Substitutions in a nanobody designed against the ribonuclease P protein component

The starting design is a 123-residue nanobody modelled against the ribonuclease P protein component from Akkermansiaceae, where it sits across a helix and a neighbouring strand. All structures and binding effects described here are computed predictions, not experimental findings.

Target sequence: MTRAYEFAKVRSDGASSAGRLLVLSAAALPDPATESRFGIICTKKVGNAVLRNLLRRRIREILRQHGAPLASGYHVVVILRWRAAEADYAHLDKDFRKTLLRLQTQLNAKRTPAPCTA

Starting design: EVQLLESGGGEVQPGGSLRLSCAASGFTFSNYAMSWYRQAPGKQREWVSTITDGGIIQYAESVKGRFTISRDNAKNTLYLQMSSLRAEDTAVYYCARHVIRMEGDDGPRGSVWGQGTLVTVKP

Predicted structure:
Amino acid sequence: MTRAYEFAKVRSDGASSAGRLLVLSAAALPDPATESRFGIICTKKVGNAVLRNLLRRRIREILRQHGAPLASGYHVVVILRWRAAEADYAHLDKDFRKTLLRLQTQLNAKRTPAPCTA
Amino acid sequence: EVQLLESGGGEVQPGGSLRLSCAASGFTFSNYAMSWYRQAPGKQREWVSTITDGGIIQYAESVKGRFTISRDNAKNTLYLQMSSLRAEDTAVYYCARHVIRMEGDDGPRGSVWGQGTLVTVKP
């Protein structure tokens, strides 16, 4: 259950952004120079094993191409929504990139704390 | 042995320009996404820009329009052209090679970092 616990912790403790096809969550690691860890959640509600493995391979490639902003200092989870079952690579890629921009805005806001007074 | 060596840092006045270079060795440079990060004193390391092996480029919002990343695969070199520099750009700049490693993978070691080059934008 360690992986499931770690995924749940990222979702509860980190920033999240939802697109049409996927949800992207990231929690900062204590040392920002630490290599990030990436997980993919693709449940049976998305499709059969063949489709789920195809989607995982596509997400791995999308992460390789576009995931660099999250490559250091995070525990990242990519959650496939049921609508991903009908998406081709281009739609997944576009949804990922839009979702990543929103997530980065959230992560940057956490990194630059407001000068808040009591 | 994988090595990344940054150069081109220095002092510059606001509005000035610098070009950073990162010489890579010990791996097949053209197969990897390459990034610039920076770390100002007392702050967390911050992603600046990435260029993938396929030529896809991303920038942090704070540098978009002012910085240009490029690579020369024949020379195993990554570049960052910085323009319109501001005081907030003062930092140690790091070159990085990335490998995205999934949960449960026991594959090769991940990201490799250079030693950094200091950029100072004087007030």

Numbering is sequential along each chain, not by an antibody scheme. In the binder's CDR3 loop, Arg101 and Glu103 form backbone hydrogen bonds with target Phe38, while Ile100 and Met102 cover a nonpolar patch around target Phe38 and Leu63. The binder's framework residues Tyr37 and Trp47 meet target Ala68 and Pro69, respectively.

Step 1 makes Glu103Asp/Asp105Glu in CDR3, where the original residues form salt bridges with target Arg37 and Arg60, respectively. Predicted affinity is about the same, and the pair is not adopted. Both bridges disappear while the backbone bond to target Phe38 survives, suggesting that neither bridge is essential.

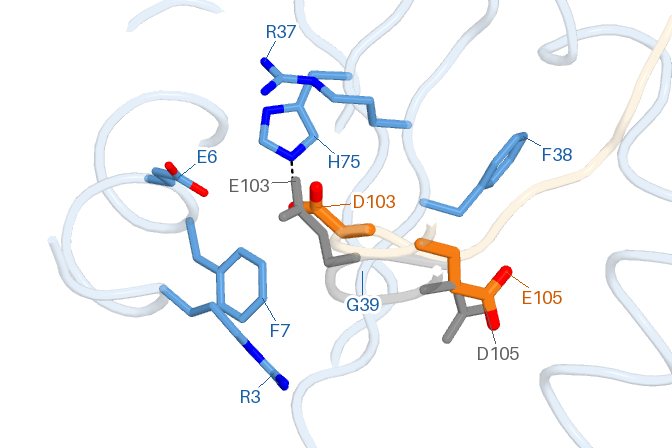
Glu103Asp/Asp105Glu near target Arg37, Phe38 and His75, with old side chains gray, new ones orange and target residues blue. In every panel, a dashed line is a polar contact in that particular model; the text follows the consensus of the predictions, so the two can differ.

Step 2, Ile100Val, shortens a side chain that rests on target Phe38, Leu63 and Ala71. Against the best design so far, it is predicted to give a poorer binder. No reliable pose emerges; the missing carbon may leave the patch less well covered, with nothing to compensate.

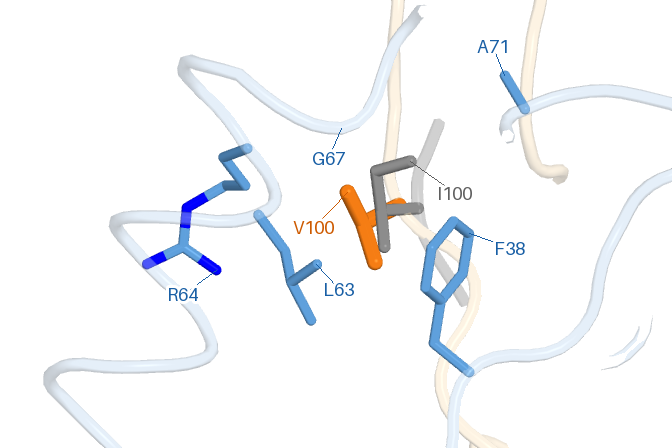
Ile100Val beside target Phe38, Leu63 and Ala71.

Step 3, Ile100Thr, brings a hydroxyl to the same patch. The prediction is reduced binding. The binder's placement is uncertain, plausibly because burying a polar group there is costly.

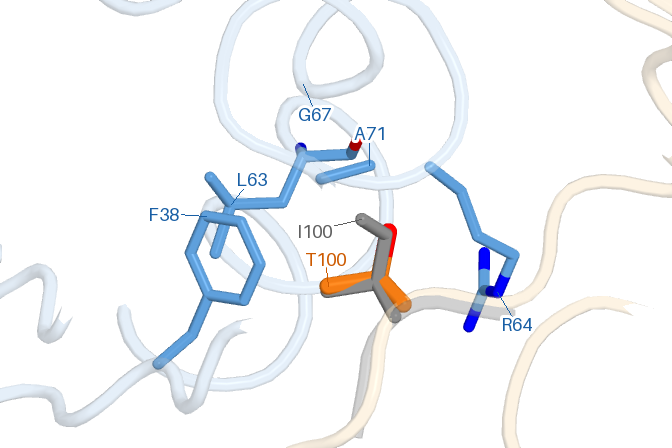
Ile100Thr beside target Phe38, Leu63 and Ala71.

Step 4, Ile100Asp, offers the patch a negative charge. Predicted affinity diminishes, so isoleucine stays. The complex is poorly defined, and a carboxylate probably resists shedding water against nonpolar residues.

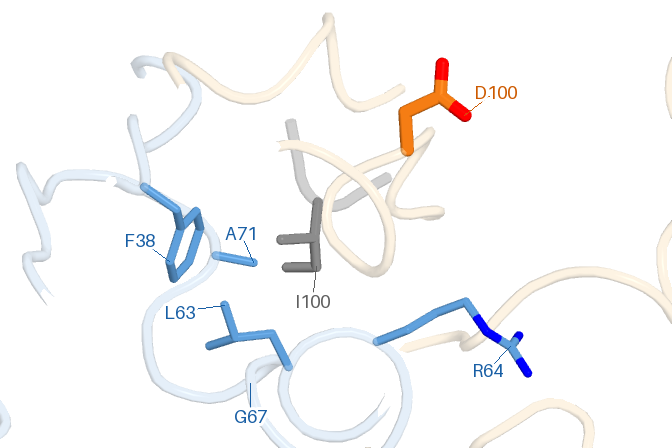
Ile100Asp laid onto the earlier pose, with target Phe38 and Leu63.

Step 5, Ile100Pro, replaces that isoleucine with a ring closed onto the backbone. It is predicted to make a far better binder and is carried forward. Pro100 keeps target Phe38 and Leu63 and trades Ala71 for Arg64, while binder His98 gains a hydrogen bond to the backbone of target Leu63. Proline probably holds the loop in a suitable shape while remaining nonpolar, which the similarly sized valine may not manage.

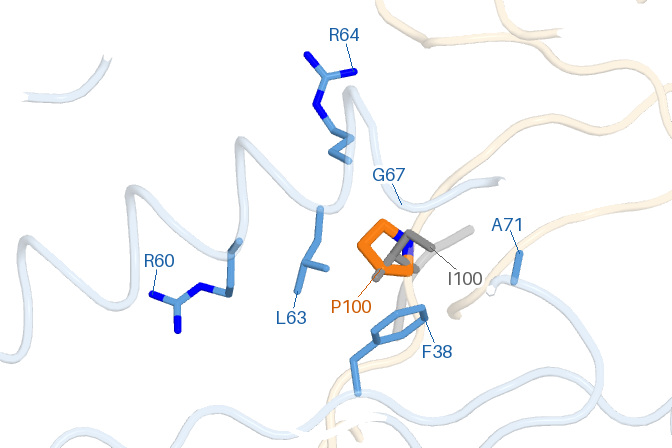
Ile100Pro among target Phe38, Leu63 and Arg64.

Step 6, Val99Gly, removes a CDR3 side chain that only grazes target Glu35. Computed binding falls sharply, and no dependable pose is found. Lost contact hardly explains this; glycine may make the loop too flexible.

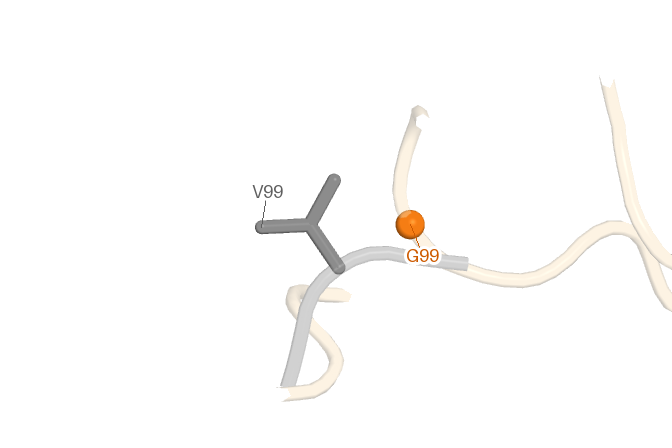
Val99Gly, with no target residue close enough to draw.

Step 7 is Asn31Ser/Ile56Thr. In CDR1, Asn31 brushes target Arg64, while Ile56 in CDR2 by now has no consistent partner. Predicted affinity improves greatly, and both substitutions are kept. Ser31 makes a backbone hydrogen bond with target Arg64, Thr56 lightly meets target His66, and binder Ala33 and Asp53 gain contacts with target Gln65, although binder His98 loses hydrogen bonds. Smaller side chains may let both loops settle against the helix, but neither substitution can be credited alone.

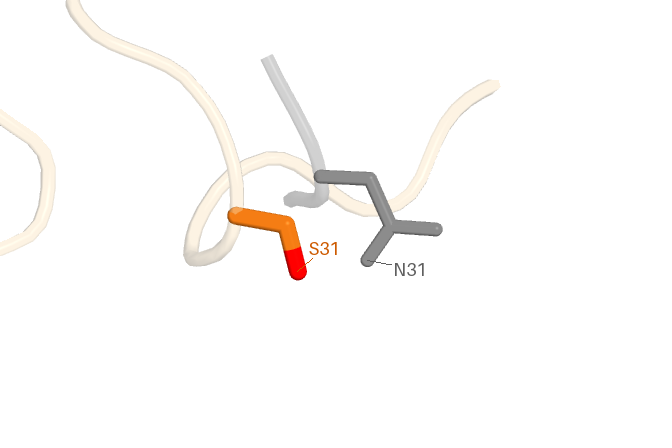
Asn31Ser, with no target residue close enough to draw.

Step 8, Ala33Asn, enlarges a CDR1 residue lying against target Gln65. The result is expected to be a poorer binder than the best design so far. Asn33 hydrogen-bonds to the backbone of target Arg64, but binder Ser31 loses its bond to that arginine and binder Thr52 leaves target Gln65. The added bulk seems to displace its neighbours.

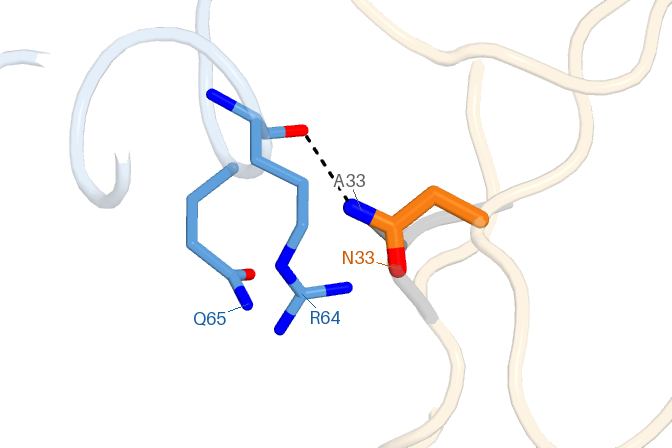
Ala33Asn beside target Arg64 and Gln65.

Step 9, Ser35Leu, alters a CDR1 residue in marginal contact with target Ala68. The prediction is greatly reduced binding. Leu35 presses on that alanine, while binder Ala33 and Asp53 lose contacts with target Gln65, as though leucine props the surfaces apart.

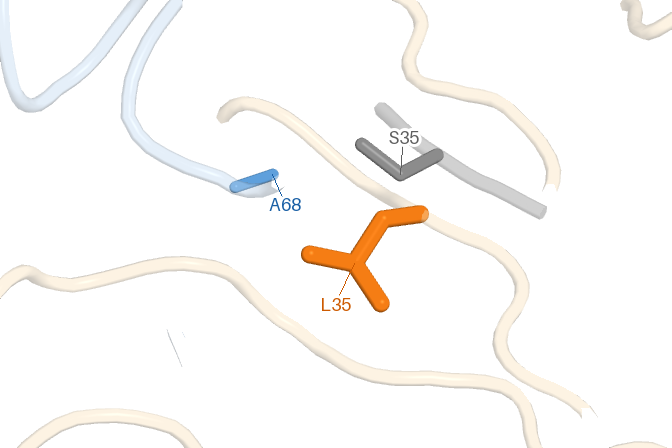
Ser35Leu facing target Ala68.

Step 10, Pro100Lys, puts a long, charged side chain where the ring meets target Phe38, Leu63 and Arg64. Predicted affinity drops steeply. The binder cannot be placed reliably, probably because lysine both frees the backbone and brings charge to the nonpolar patch.

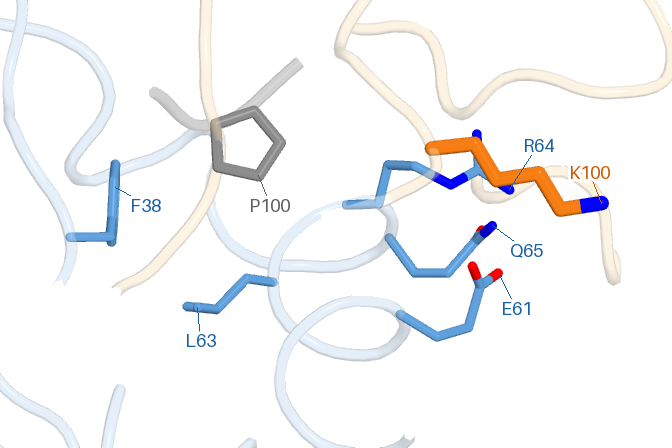
Pro100Lys laid onto the earlier pose, with target Phe38, Leu63 and Arg64.

Step 11, Ser35Asp, makes the serine beside target Ala68 acidic. It is predicted to leave a far poorer binder. Asp35 rests on the alanine and binder His98 regains its bond to target Leu63, so the contacts do not explain the loss. The site may be too confined for a larger, charged group.

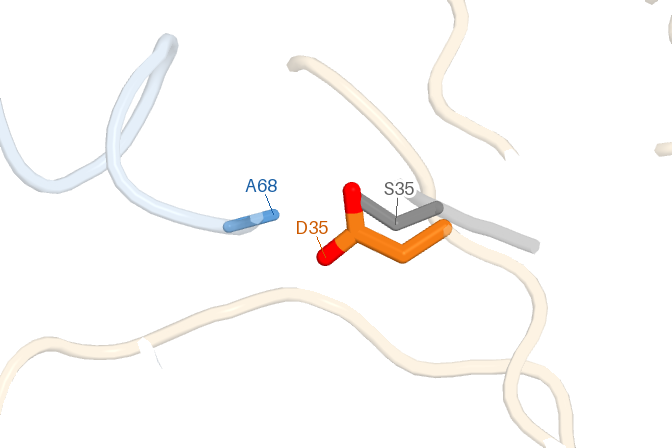
Ser35Asp facing target Ala68.

Step 12, Thr56Ile/Pro100Ile, restores two starting residues, replacing the threonine near target His66 and the proline on the nonpolar patch. Modelled binding is much reduced. Ile56 lies against target His66 and Ile100 resumes its original contacts, but the pose shifts, and binder Ser31 and Ala33 lose their hold on the helix. Ser31 therefore appears insufficient without at least one of the reverted substitutions.

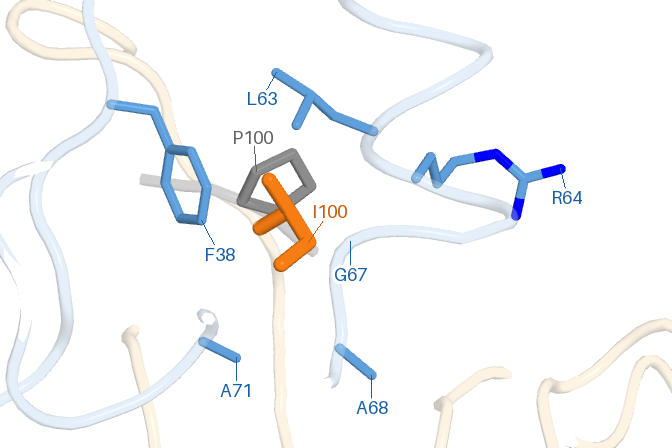
Pro100Ile among target Phe38, Leu63 and Ala71.

Step 13, Pro100Gln, exchanges the ring on target Phe38, Leu63 and Arg64 for a neutral amide. Predicted affinity is greatly diminished, with no trustworthy pose. Polarity and backbone freedom seem unfavourable here even without charge.

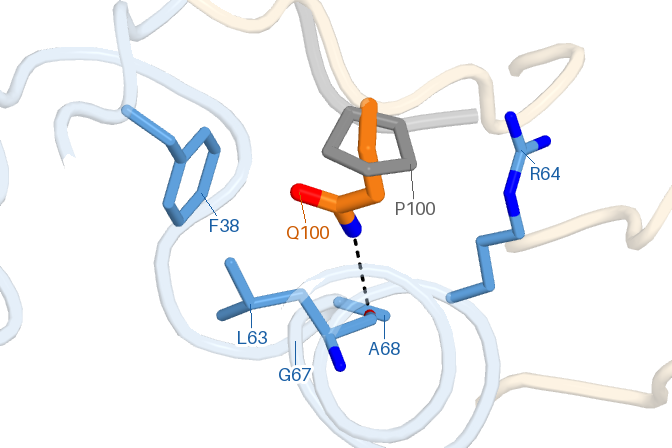
Pro100Gln among target Phe38, Leu63 and Arg64.

Step 14, Pro100Val/Arg101Thr, changes the same proline and an arginine that forms a salt bridge with target Glu35 and lies along target Arg37. A far poorer binder is predicted, and its position is unresolved. Losing the ring, the bridge or both could be responsible.

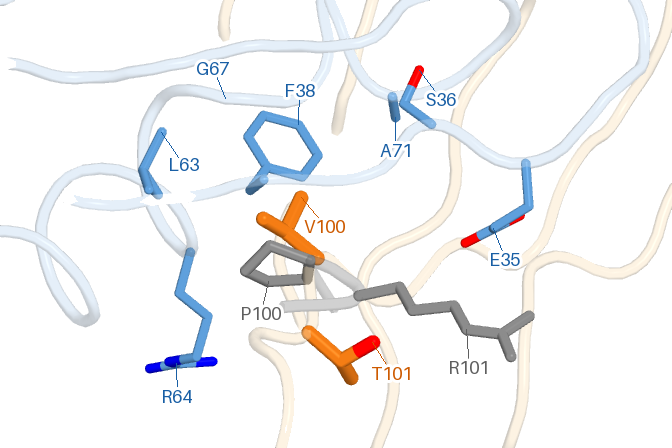
Pro100Val/Arg101Thr near target Glu35, Phe38 and Leu63.

Step 15, Ser35Tyr/Arg101Tyr, makes aromatic both the serine near target Ala68 and the arginine paired with target Glu35. The prediction is much weaker binding. Tyr35 contacts the alanine, and Tyr101 keeps the backbone bond to target Phe38 but lacks the salt bridge. Crowding at binder position 35 would fit the earlier variants, although the two effects cannot be separated.

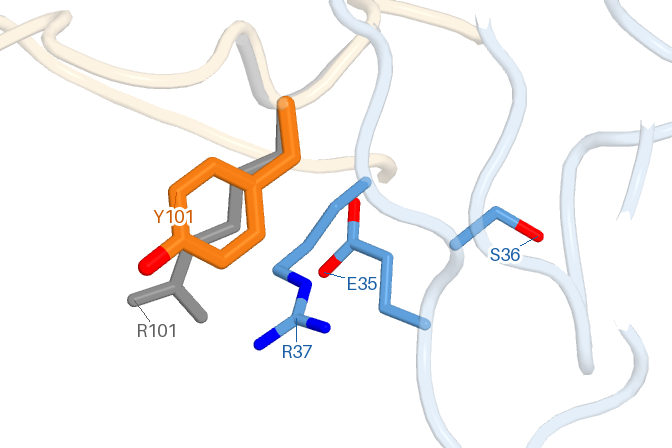
Arg101Tyr beside target Glu35, Ser36 and Arg37.

Step 16 is Asp53Glu/Glu103Arg. Binder Asp53 hydrogen-bonds to target Gln65, and binder Glu103 to target His75 and the Phe38 backbone. Predicted affinity falls far below that of the best design so far. No credible pose is available to show which contacts are affected.

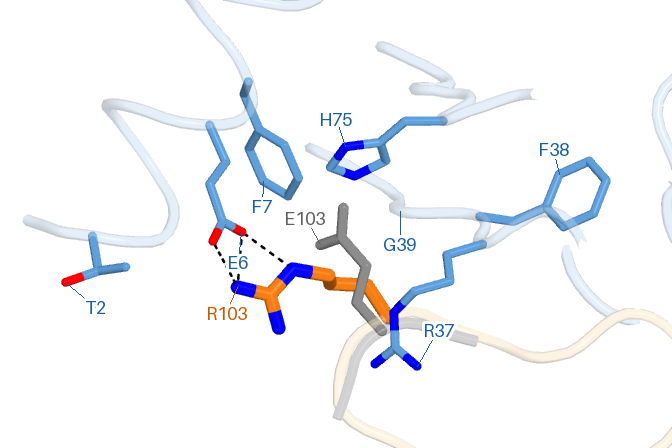
Glu103Arg near target Glu6, Arg37 and His75.

Step 17 makes Glu103Arg alone, reversing the charge on a residue bonded to target His75 and close to target Glu6. It is predicted to give a far poorer binder, again without a settled pose, and so could account for the preceding result. Arginine might attract target Glu6, but its bulk or repulsion from target Arg37 probably outweighs this.

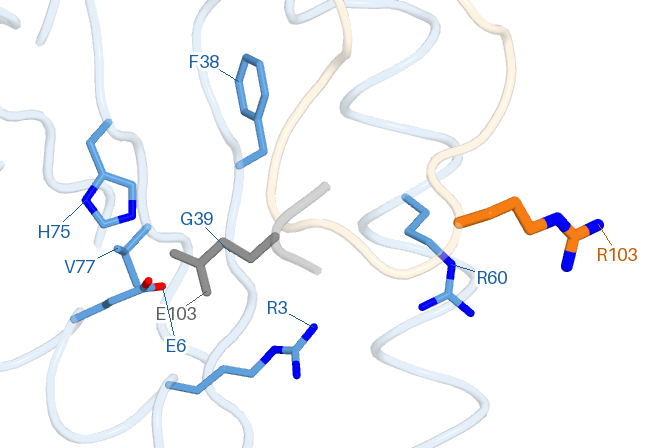
Glu103Arg laid onto the earlier pose, with target Glu6, Phe38 and His75.

The best design overall is that of step 7, which carries Asn31Ser/Ile56Thr/Ile100Pro. It is predicted to bind far better than the start, through a confidently modelled interface.

Final design: EVQLLESGGGEVQPGGSLRLSCAASGFTFSSYAMSWYRQAPGKQREWVSTITDGGTIQYAESVKGRFTISRDNAKNTLYLQMSSLRAEDTAVYYCARHVPRMEGDDGPRGSVWGQGTLVTVKP

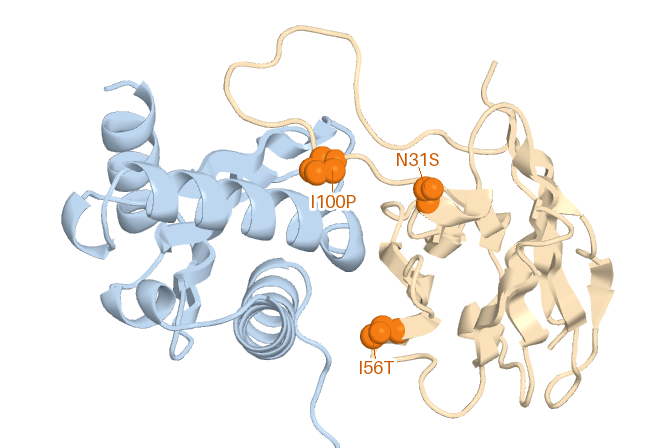
The whole final complex, with the target pale blue, the binder pale orange and side chains that differ from the start as orange spheres.

For this target, the predictions favour a CDR3 that pairs its backbone with target Phe38 and covers the Phe38 and Leu63 patch with nonpolar side chains, above all a rigid proline at binder position 100. Binder His98, Met102, Tyr37 and Trp47 also carry the modelled interface, although none is varied. The predictions favour valine over glycine at binder position 99 and an acidic residue at 103; support for Arg101 opposite target Glu35 comes only from paired substitutions. Along the target surface from Arg64 to Ala68, they favour small binder residues: Ala33, Ser35 and, as a pair, Ser31 and Thr56. They disfavour polar or charged side chains at binder position 100, arginine at 103, and added bulk at 33 or 35, even where the larger residue makes a new contact.